# Editing a minibinder against a bacterial HEPN domain-containing protein

Target: MRRAERSVRSARNLLDDGDHDFAVSRAYYAMFYAATAALLQRGIKRARHSGVIAAFAEHLVKSGTFTREHQLALQAAFRDRSKGDYTGDFPPRELVEQRIEEARQFVAAVAHFLRTEGVPID

Starting binder: DEEKIEKLEDAFFSAAYKIEEDDDPKKALEYIQNFMENVRENLDASEKYEKVFERYKKKFEEIVKNADDIDAIADLFEKFLLELINLIESE

Folding the sequences together gives this model.
């Protein structure tokens, strides 16, 4: 979770500095680290980025623990990161702001989940 | 186009889940062929899509036959997704 929260802050700082490409990438990693942490709380590990995203959908979204909106945000960020090697167009500020807000909400939802699920009864 | 990409990614991650869980190159090929059929059923079939499917089908079959390398299959499957997304976006 610490990596996820740091990544959201870094994405906002990079956007403020006009570095849109890195800001979008950091928004993805924030959601990815958070999804990995949520899965690990349930004893689930995956080796690949696509495996983490697929397991999040299968185990945490299908169960109703997280929303379809969370799934779609993570998948859109994965798509943006996978396209990160494309040259030419500078990502529009609106897209970057949308991804950062989605990442912030995603990370907050995972943090809430971990506090309510990971707290020992004793 | 957003709806097409959502349907495409739903199919992709459904297959990716099974590929990661079973960790078997022959089963991975089966899941990818099922993915292609899902795309045919849920998106407008066009000659452009079939040409891409045939090219990647040959590549997947060669990996299964020669290297038996699940990681290479998974990497190629992500590349396949990106090419299909590009096809959708170029329309």
């Amino acid at each position: 979770m610490r990596r996820a929260e740091r990544s959201v802050r870094s994405a906002r700082n990079l956007l403020d500095d006009g570095d849109h490409d890195f800001a979008v990438s950091r928004a993805y990693y924030a959601m990815f680290y958070a999804a990995t942490a949520a899965l690990l709380q349930r004893g689930i590990k995956r080796a690949r980025h696509s495996g983490v995203i697929a397991a999040f959908a299968e185990h945490l979204v299908k169960s109703g623990t997280f929303t379809r909106e969370h799934q779609l945000a993570l998948q859109a960020a994965f798509r943006d990161r996978s396209k990160g090697d494309y040259t030419g167009d500078f990502p529009p500020r609106e897209l970057v702001e949308q991804r950062i807000e989605e990442a912030r909400q995603f990370v907050a939802a995972v943090a809430h989940f971990l506090r309510t699920e990971g707290v020992p009864i004793d | 186009d957003e709806e097409k990409i959502e349907k495409l990614e739903d199919a992709f991650f459904s297959a990716a889940y099974k590929i990661e869980e079973d960790d078997d190159p022959k089963k991975a090929l089966e899941y990818i062929q099922n993915f292609m059929e899902n795309v045919r059923e849920n998106l407008d079939a066009s000659e452009k899509y079939e040409k891409v499917f045939e090219r990647y089908k040959k590549k997947f079959e060669e990996i299964v036959k020669n290297a038996d390398d699940i990681d290479a299959i998974a990497d190629l499957f992500e590349k396949f997704l990106l090419e299909l997304i590009n096809l959708i976006e170029s329309e």

All structures and binding effects here are computed, not measured.

## E to Q at position 6, E to D at 9, F to Y at 12, I to V at 70

In the binder's first helix, E6 rests against target L72, E9 forms a salt bridge with target R79, and F12 grazes target S50. Binder I70, in the fourth helix, brushes target R48. Does this mutant at least match the start?

No, it is predicted to fall short. The first three positions keep their partners, while V70 loses touch. The contacts single out no cause.

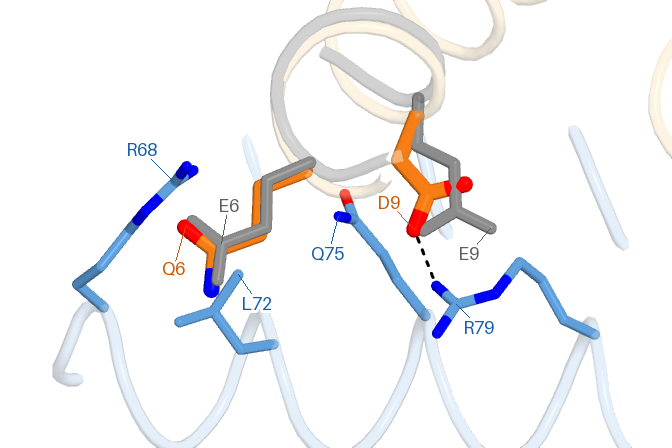
E to D at 9 and E to Q at 6 near target L72, Q75 and R79, with old side chains gray, new ones orange and target residues blue. Each close-up shows one of several predicted models, with close polar atoms joined by dashes; only those that persist from model to model count as bonds in the text.

## E to D at position 9, A to N at 74, L to W at 81

Binder E9 pairs with target R79. In the fourth helix, A74 lies against target R48 and L81 has no regular partner. How is binding affected?

Favourably: predicted binding improves, and this becomes the running best. D9 and N74 keep those partners, and W81 reaches target F78 and R79. Its broad ring plausibly covers surface that leucine could not, though the edits share the credit.

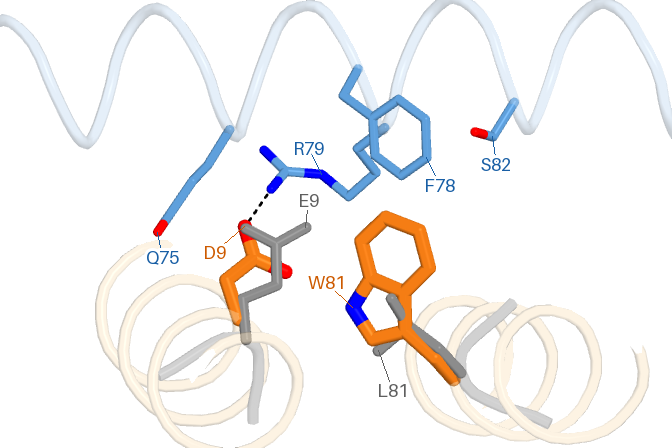
E to D at 9 and L to W at 81 near target F78 and R79.

## D to Q at position 10

Binder D10, in the first helix, forms a salt bridge with target R68. Is the edit positive, negative or null for affinity?

Strongly negative, by prediction. Neutral Q10 hardly reaches R68, which pairs with binder E6 instead. That replacement apparently cannot compensate.

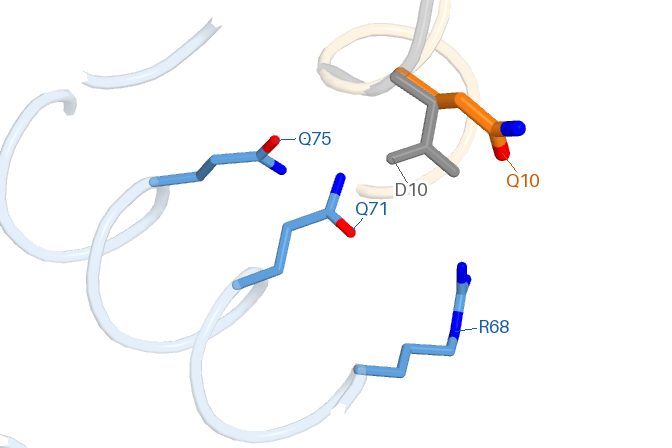
D to Q at 10 near target R68, Q71 and Q75.

## F to S at position 13, E to Q at 21, N to K at 74, W to F at 81

Binder F13 nestles among target S50, I53, A54, Q75 and F78. Binder E21 pairs with target R46, N74 meets target R48, and W81 covers target F78 and R79. Do we lose affinity?

Yes, predicted affinity falls sharply, and no reliable bound arrangement emerges. Serine probably leaves the F13 pocket empty, and lysine may repel R48.

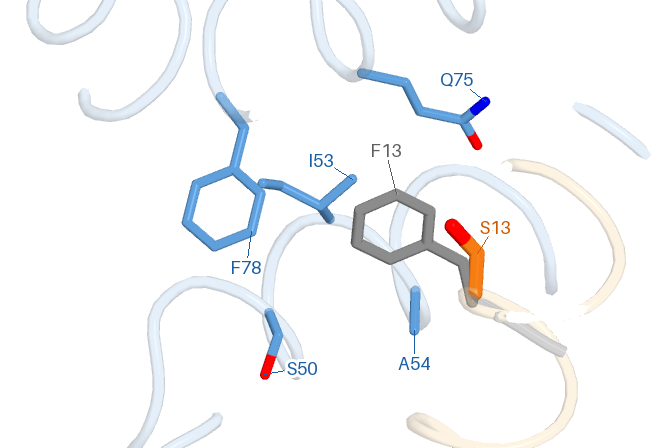
F to S at 13, overlaid on the earlier pose, near target I53, A54 and F78.

## E to D at position 2, F to R at 13, E to R at 21

Binder E2 has no lasting partner, F13 fills its pocket, and E21 pairs with target R46. What happens to the interaction?

It is predicted to loosen greatly, leaving the binder's placement uncertain. The likely problems are a charge in a partly hydrophobic pocket and an arginine facing R46.

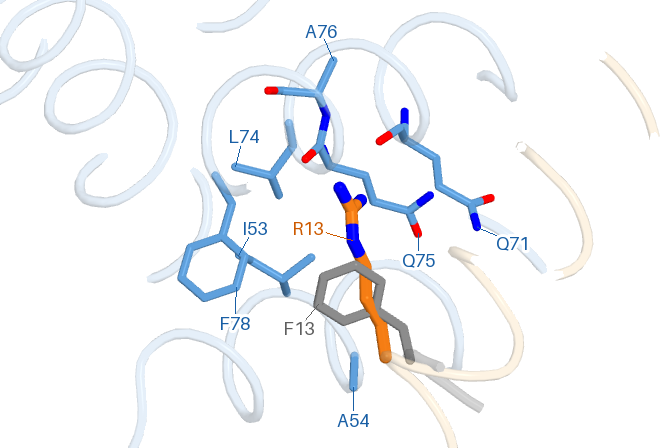
F to R at 13, overlaid on the earlier pose, near target I53, A54 and F78.

## D to L at position 71

Binder D71, in the fourth helix, now only skims target R48. Is this mutant at least as good as the running best?

No, it is predicted to fall far short. L71 skims R48 too, so contacts do not explain the drop. Negative charge may help here even without a steady salt bridge.

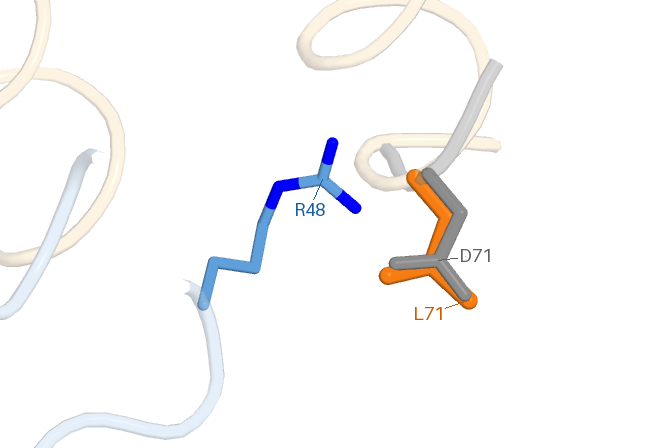
D to L at 71 beside target R48.

## E to R at position 2, D to E at 9, D to E at 10

Binder E2 is unpartnered, while D9 and D10 pair with target R79 and R68. What is the effect on binding?

Very unfavourable: predicted binding suffers, with no dependable pose. Longer acids may misplace their charges, or R2 may be repelled by the target's arginines.

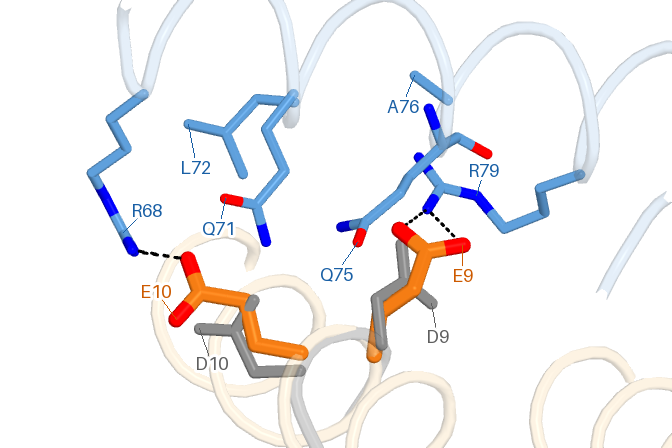
D to E at 9 and 10 near target R68 and R79.

## Y to L at position 17

Binder Y17, in the first helix, lies across target A54, A55, E58 and H59, hydrogen bonding to H59. Is this edit positive, negative or null?

Negative, the prediction suggests. L17 keeps only A54 and E58. The lost contacts may matter in this setting, or leucine itself may fit poorly.

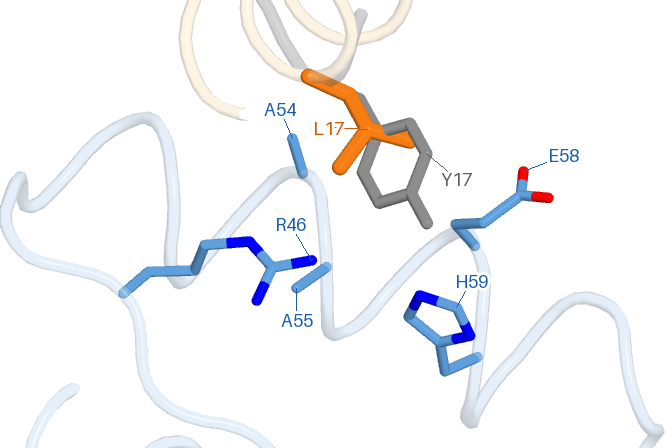
Y to L at 17 near target A54, E58 and H59.

## D to E at position 9, S to P at 14, N to A at 74, W to Y at 81

Binder D9 pairs with target R79, S14 has no steady contact, N74 meets target R48, and W81 covers target F78 and R79. Does this cost affinity?

Yes, predicted affinity drops steeply, and the complex cannot be modelled with confidence. Proline is a natural suspect, since it could disrupt the helix right beside binder F13.

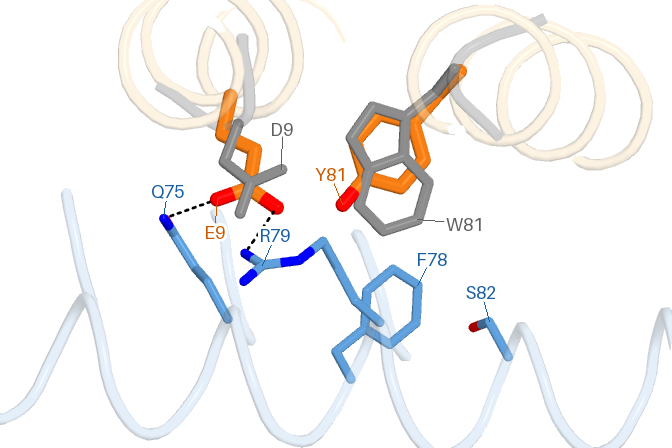
D to E at 9 and W to Y at 81 near target F78 and R79.

## I to L at position 5

Binder I5, early in the first helix, leans on target R79. What does the edit do to the interaction?

It tightens the modelled interaction, giving a new running best. L5 still leans on R79, which gains a salt bridge to binder E2. Binder W81 and I85 add contacts with target S82 and K83. Leucine's different branching may let both helices settle better.

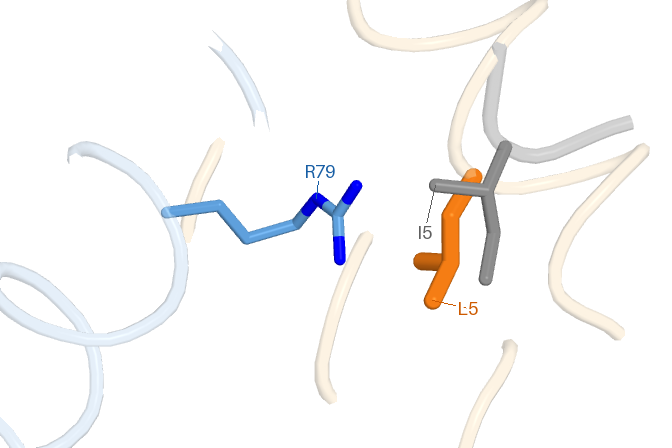
I to L at 5 beside target R79.

## E to R at position 2, D to N at 9, E to A at 78, L to K at 82

Binder E2 and D9 both pair with target R79. In the fourth helix, E78 pairs with target R48 and hydrogen bonds to target S50, while L82 touches target S82, K83 and Y86. Does this mutant hold level with the running best?

No, it is predicted to be much weaker, with no trustworthy pose. Removing three acids and adding two bases probably suits this positive surface badly.

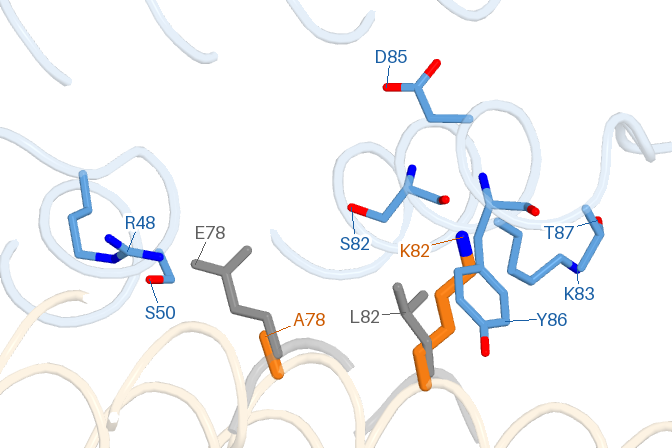
L to K at 82 and E to A at 78, overlaid on the earlier pose, near target R48, K83 and Y86.

## E to L at position 2, E to Q at 20, N to A at 74

Binder E2 pairs with target R79, E20 rests on target R46, and N74 on target R48. How does binding respond?

Unfavourably: predicted binding suffers badly. L2 has no partner, Q20 hydrogen bonds to target S50, and A74 scarcely meets R48. Binder W81 also slips off target F78 and R79. Losing two acids may unsettle the fit.

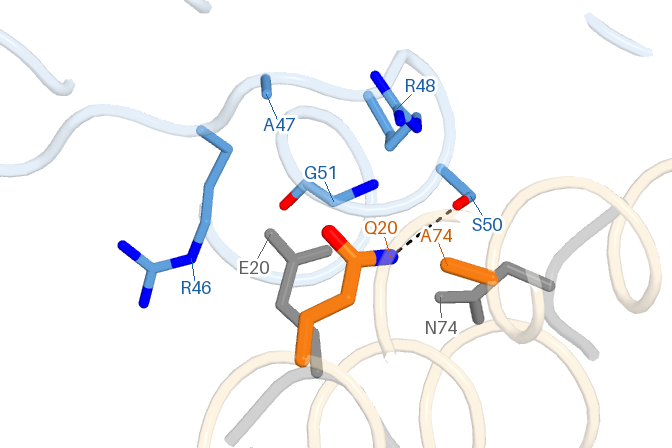
E to Q at 20 and N to A at 74 near target R46, R48 and S50.

## D to T at position 10

Binder D10 still pairs with target R68. Is the edit positive, negative or null for affinity?

Negative in the prediction, though less so than glutamine was. T10 hydrogen bonds to R68, which probably replaces only part of the charged attraction.

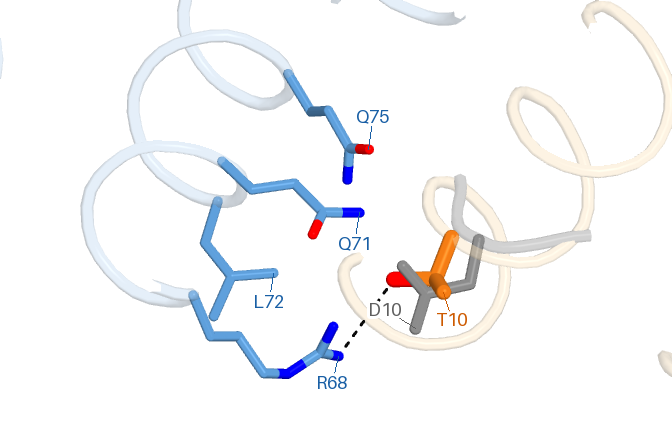
D to T at 10 near target R68 and Q75.

## E to R at position 6, F to Y at 12, Y to G at 17, N to V at 86

Binder E6 rests on target L72, F12 grazes target S50, and Y17 spans target A54, A55, E58 and H59. Binder N86, in the fourth helix, has no steady partner. Do we lose affinity?

No, we are predicted to gain it, and this becomes the running best. R6 and Y12 keep the old contacts, G17 just brushes A54, and V86 grazes target Y86 and T87. Binder D9 and D10 gain contacts with target Q75, and E20 hydrogen bonds to target A47's backbone.

Tyrosine at 17 is thus dispensable here. Glycine may let the helix seat differently than leucine did, but no edit is isolated.

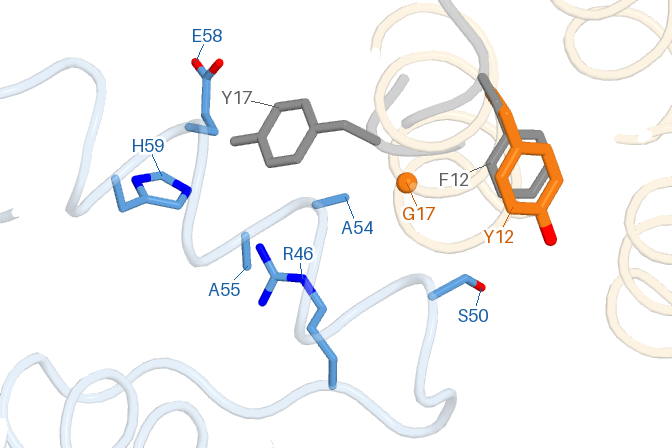
Y to G at 17 and F to Y at 12 near target S50, A54 and H59.

## L to I at position 5, D to N at 10, V to R at 86

Binder L5 leans on target R79, D10 engages target R68 and Q75, and V86 grazes target Y86 and T87. What becomes of the interaction?

It loosens greatly in the model. N10 keeps the Q75 hydrogen bond but loses the R68 salt bridge, and R86 finds no partner. I5 stays on R79, which loses its bridge to binder E2. The drop fits the earlier single edits at 5 and 10.

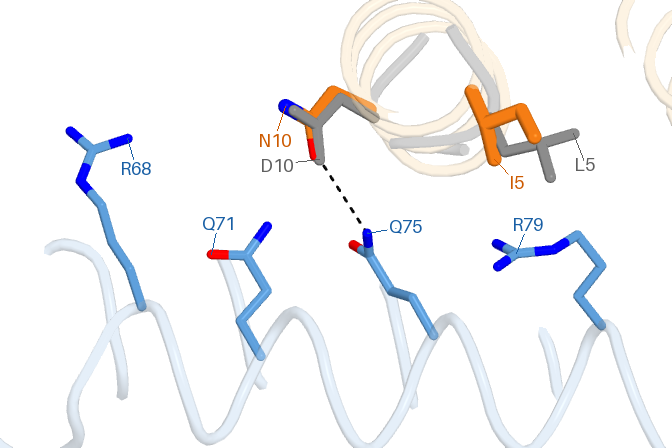
D to N at 10 and L to I at 5 near target R68, Q75 and R79.

## D to Y at position 10, F to L at 13, A to V at 16

In the binder's first helix, D10 engages target R68 and Q75, F13 fills its pocket, and A16 brushes target S50. Does this mutant equal the running best?

No, it is predicted to fall far below. Y10 gives up R68, and L13 misses target A54 and F78. V16 presses on S50, while binder E20 loses target R46, A47 and R48. A lost charge and an underfilled pocket probably both contribute.

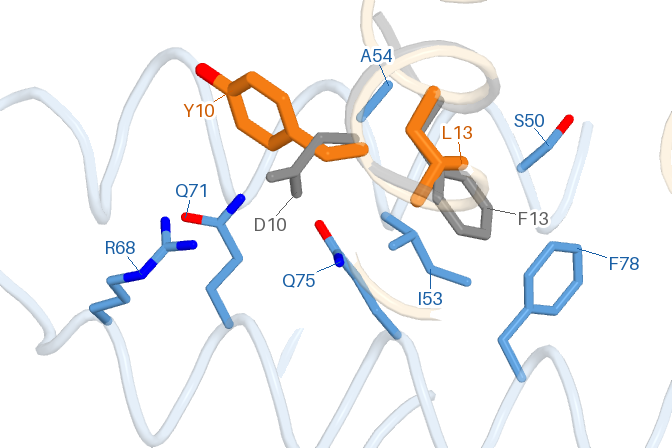
F to L at 13 and D to Y at 10 near target I53, R68 and F78.

## What this target wants from a binder

The best design, predicted to bind far better than the start, carries the edits to L5, R6, D9, Y12, G17, N74, W81 and V86: DEEKLRKLDDAYFSAAGKIEEDDDPKKALEYIQNFMENVRENLDASEKYEKVFERYKKKFEEIVKNADDIDAINDLFEKFWLELIVLIESE

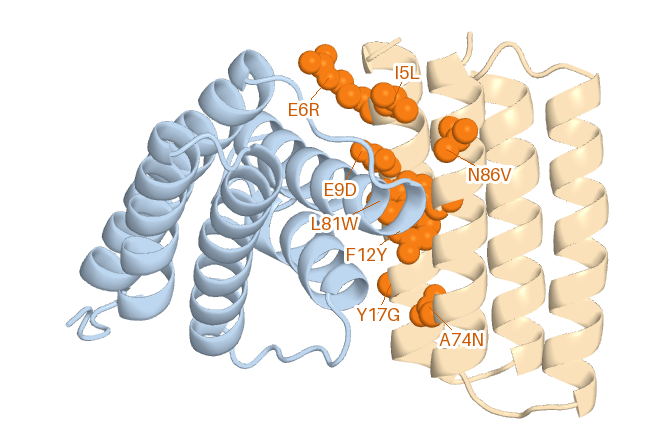
The final complex, with the target pale blue, the binder pale orange and changed side chains as orange spheres.

The predictions favor acids facing the target's positive residues: binder D10 for R68, E2 and D9 for R79, E21 for R46, D71, D75 and E78 for R48, and E89 for K83. Single edits support D10 and D71 most directly.

They also favor hydrophobic packing among those charges: binder F13 in the pocket around target I53, A54 and F78, leucine over isoleucine at 5, and W81, L82 and I85 along the target helix from F78 to Y86. Evidence for F13 and W81 comes only from combined edits.

The predictions argue against neutralising the interface acids, shrinking or charging position 13, and placing proline beside it.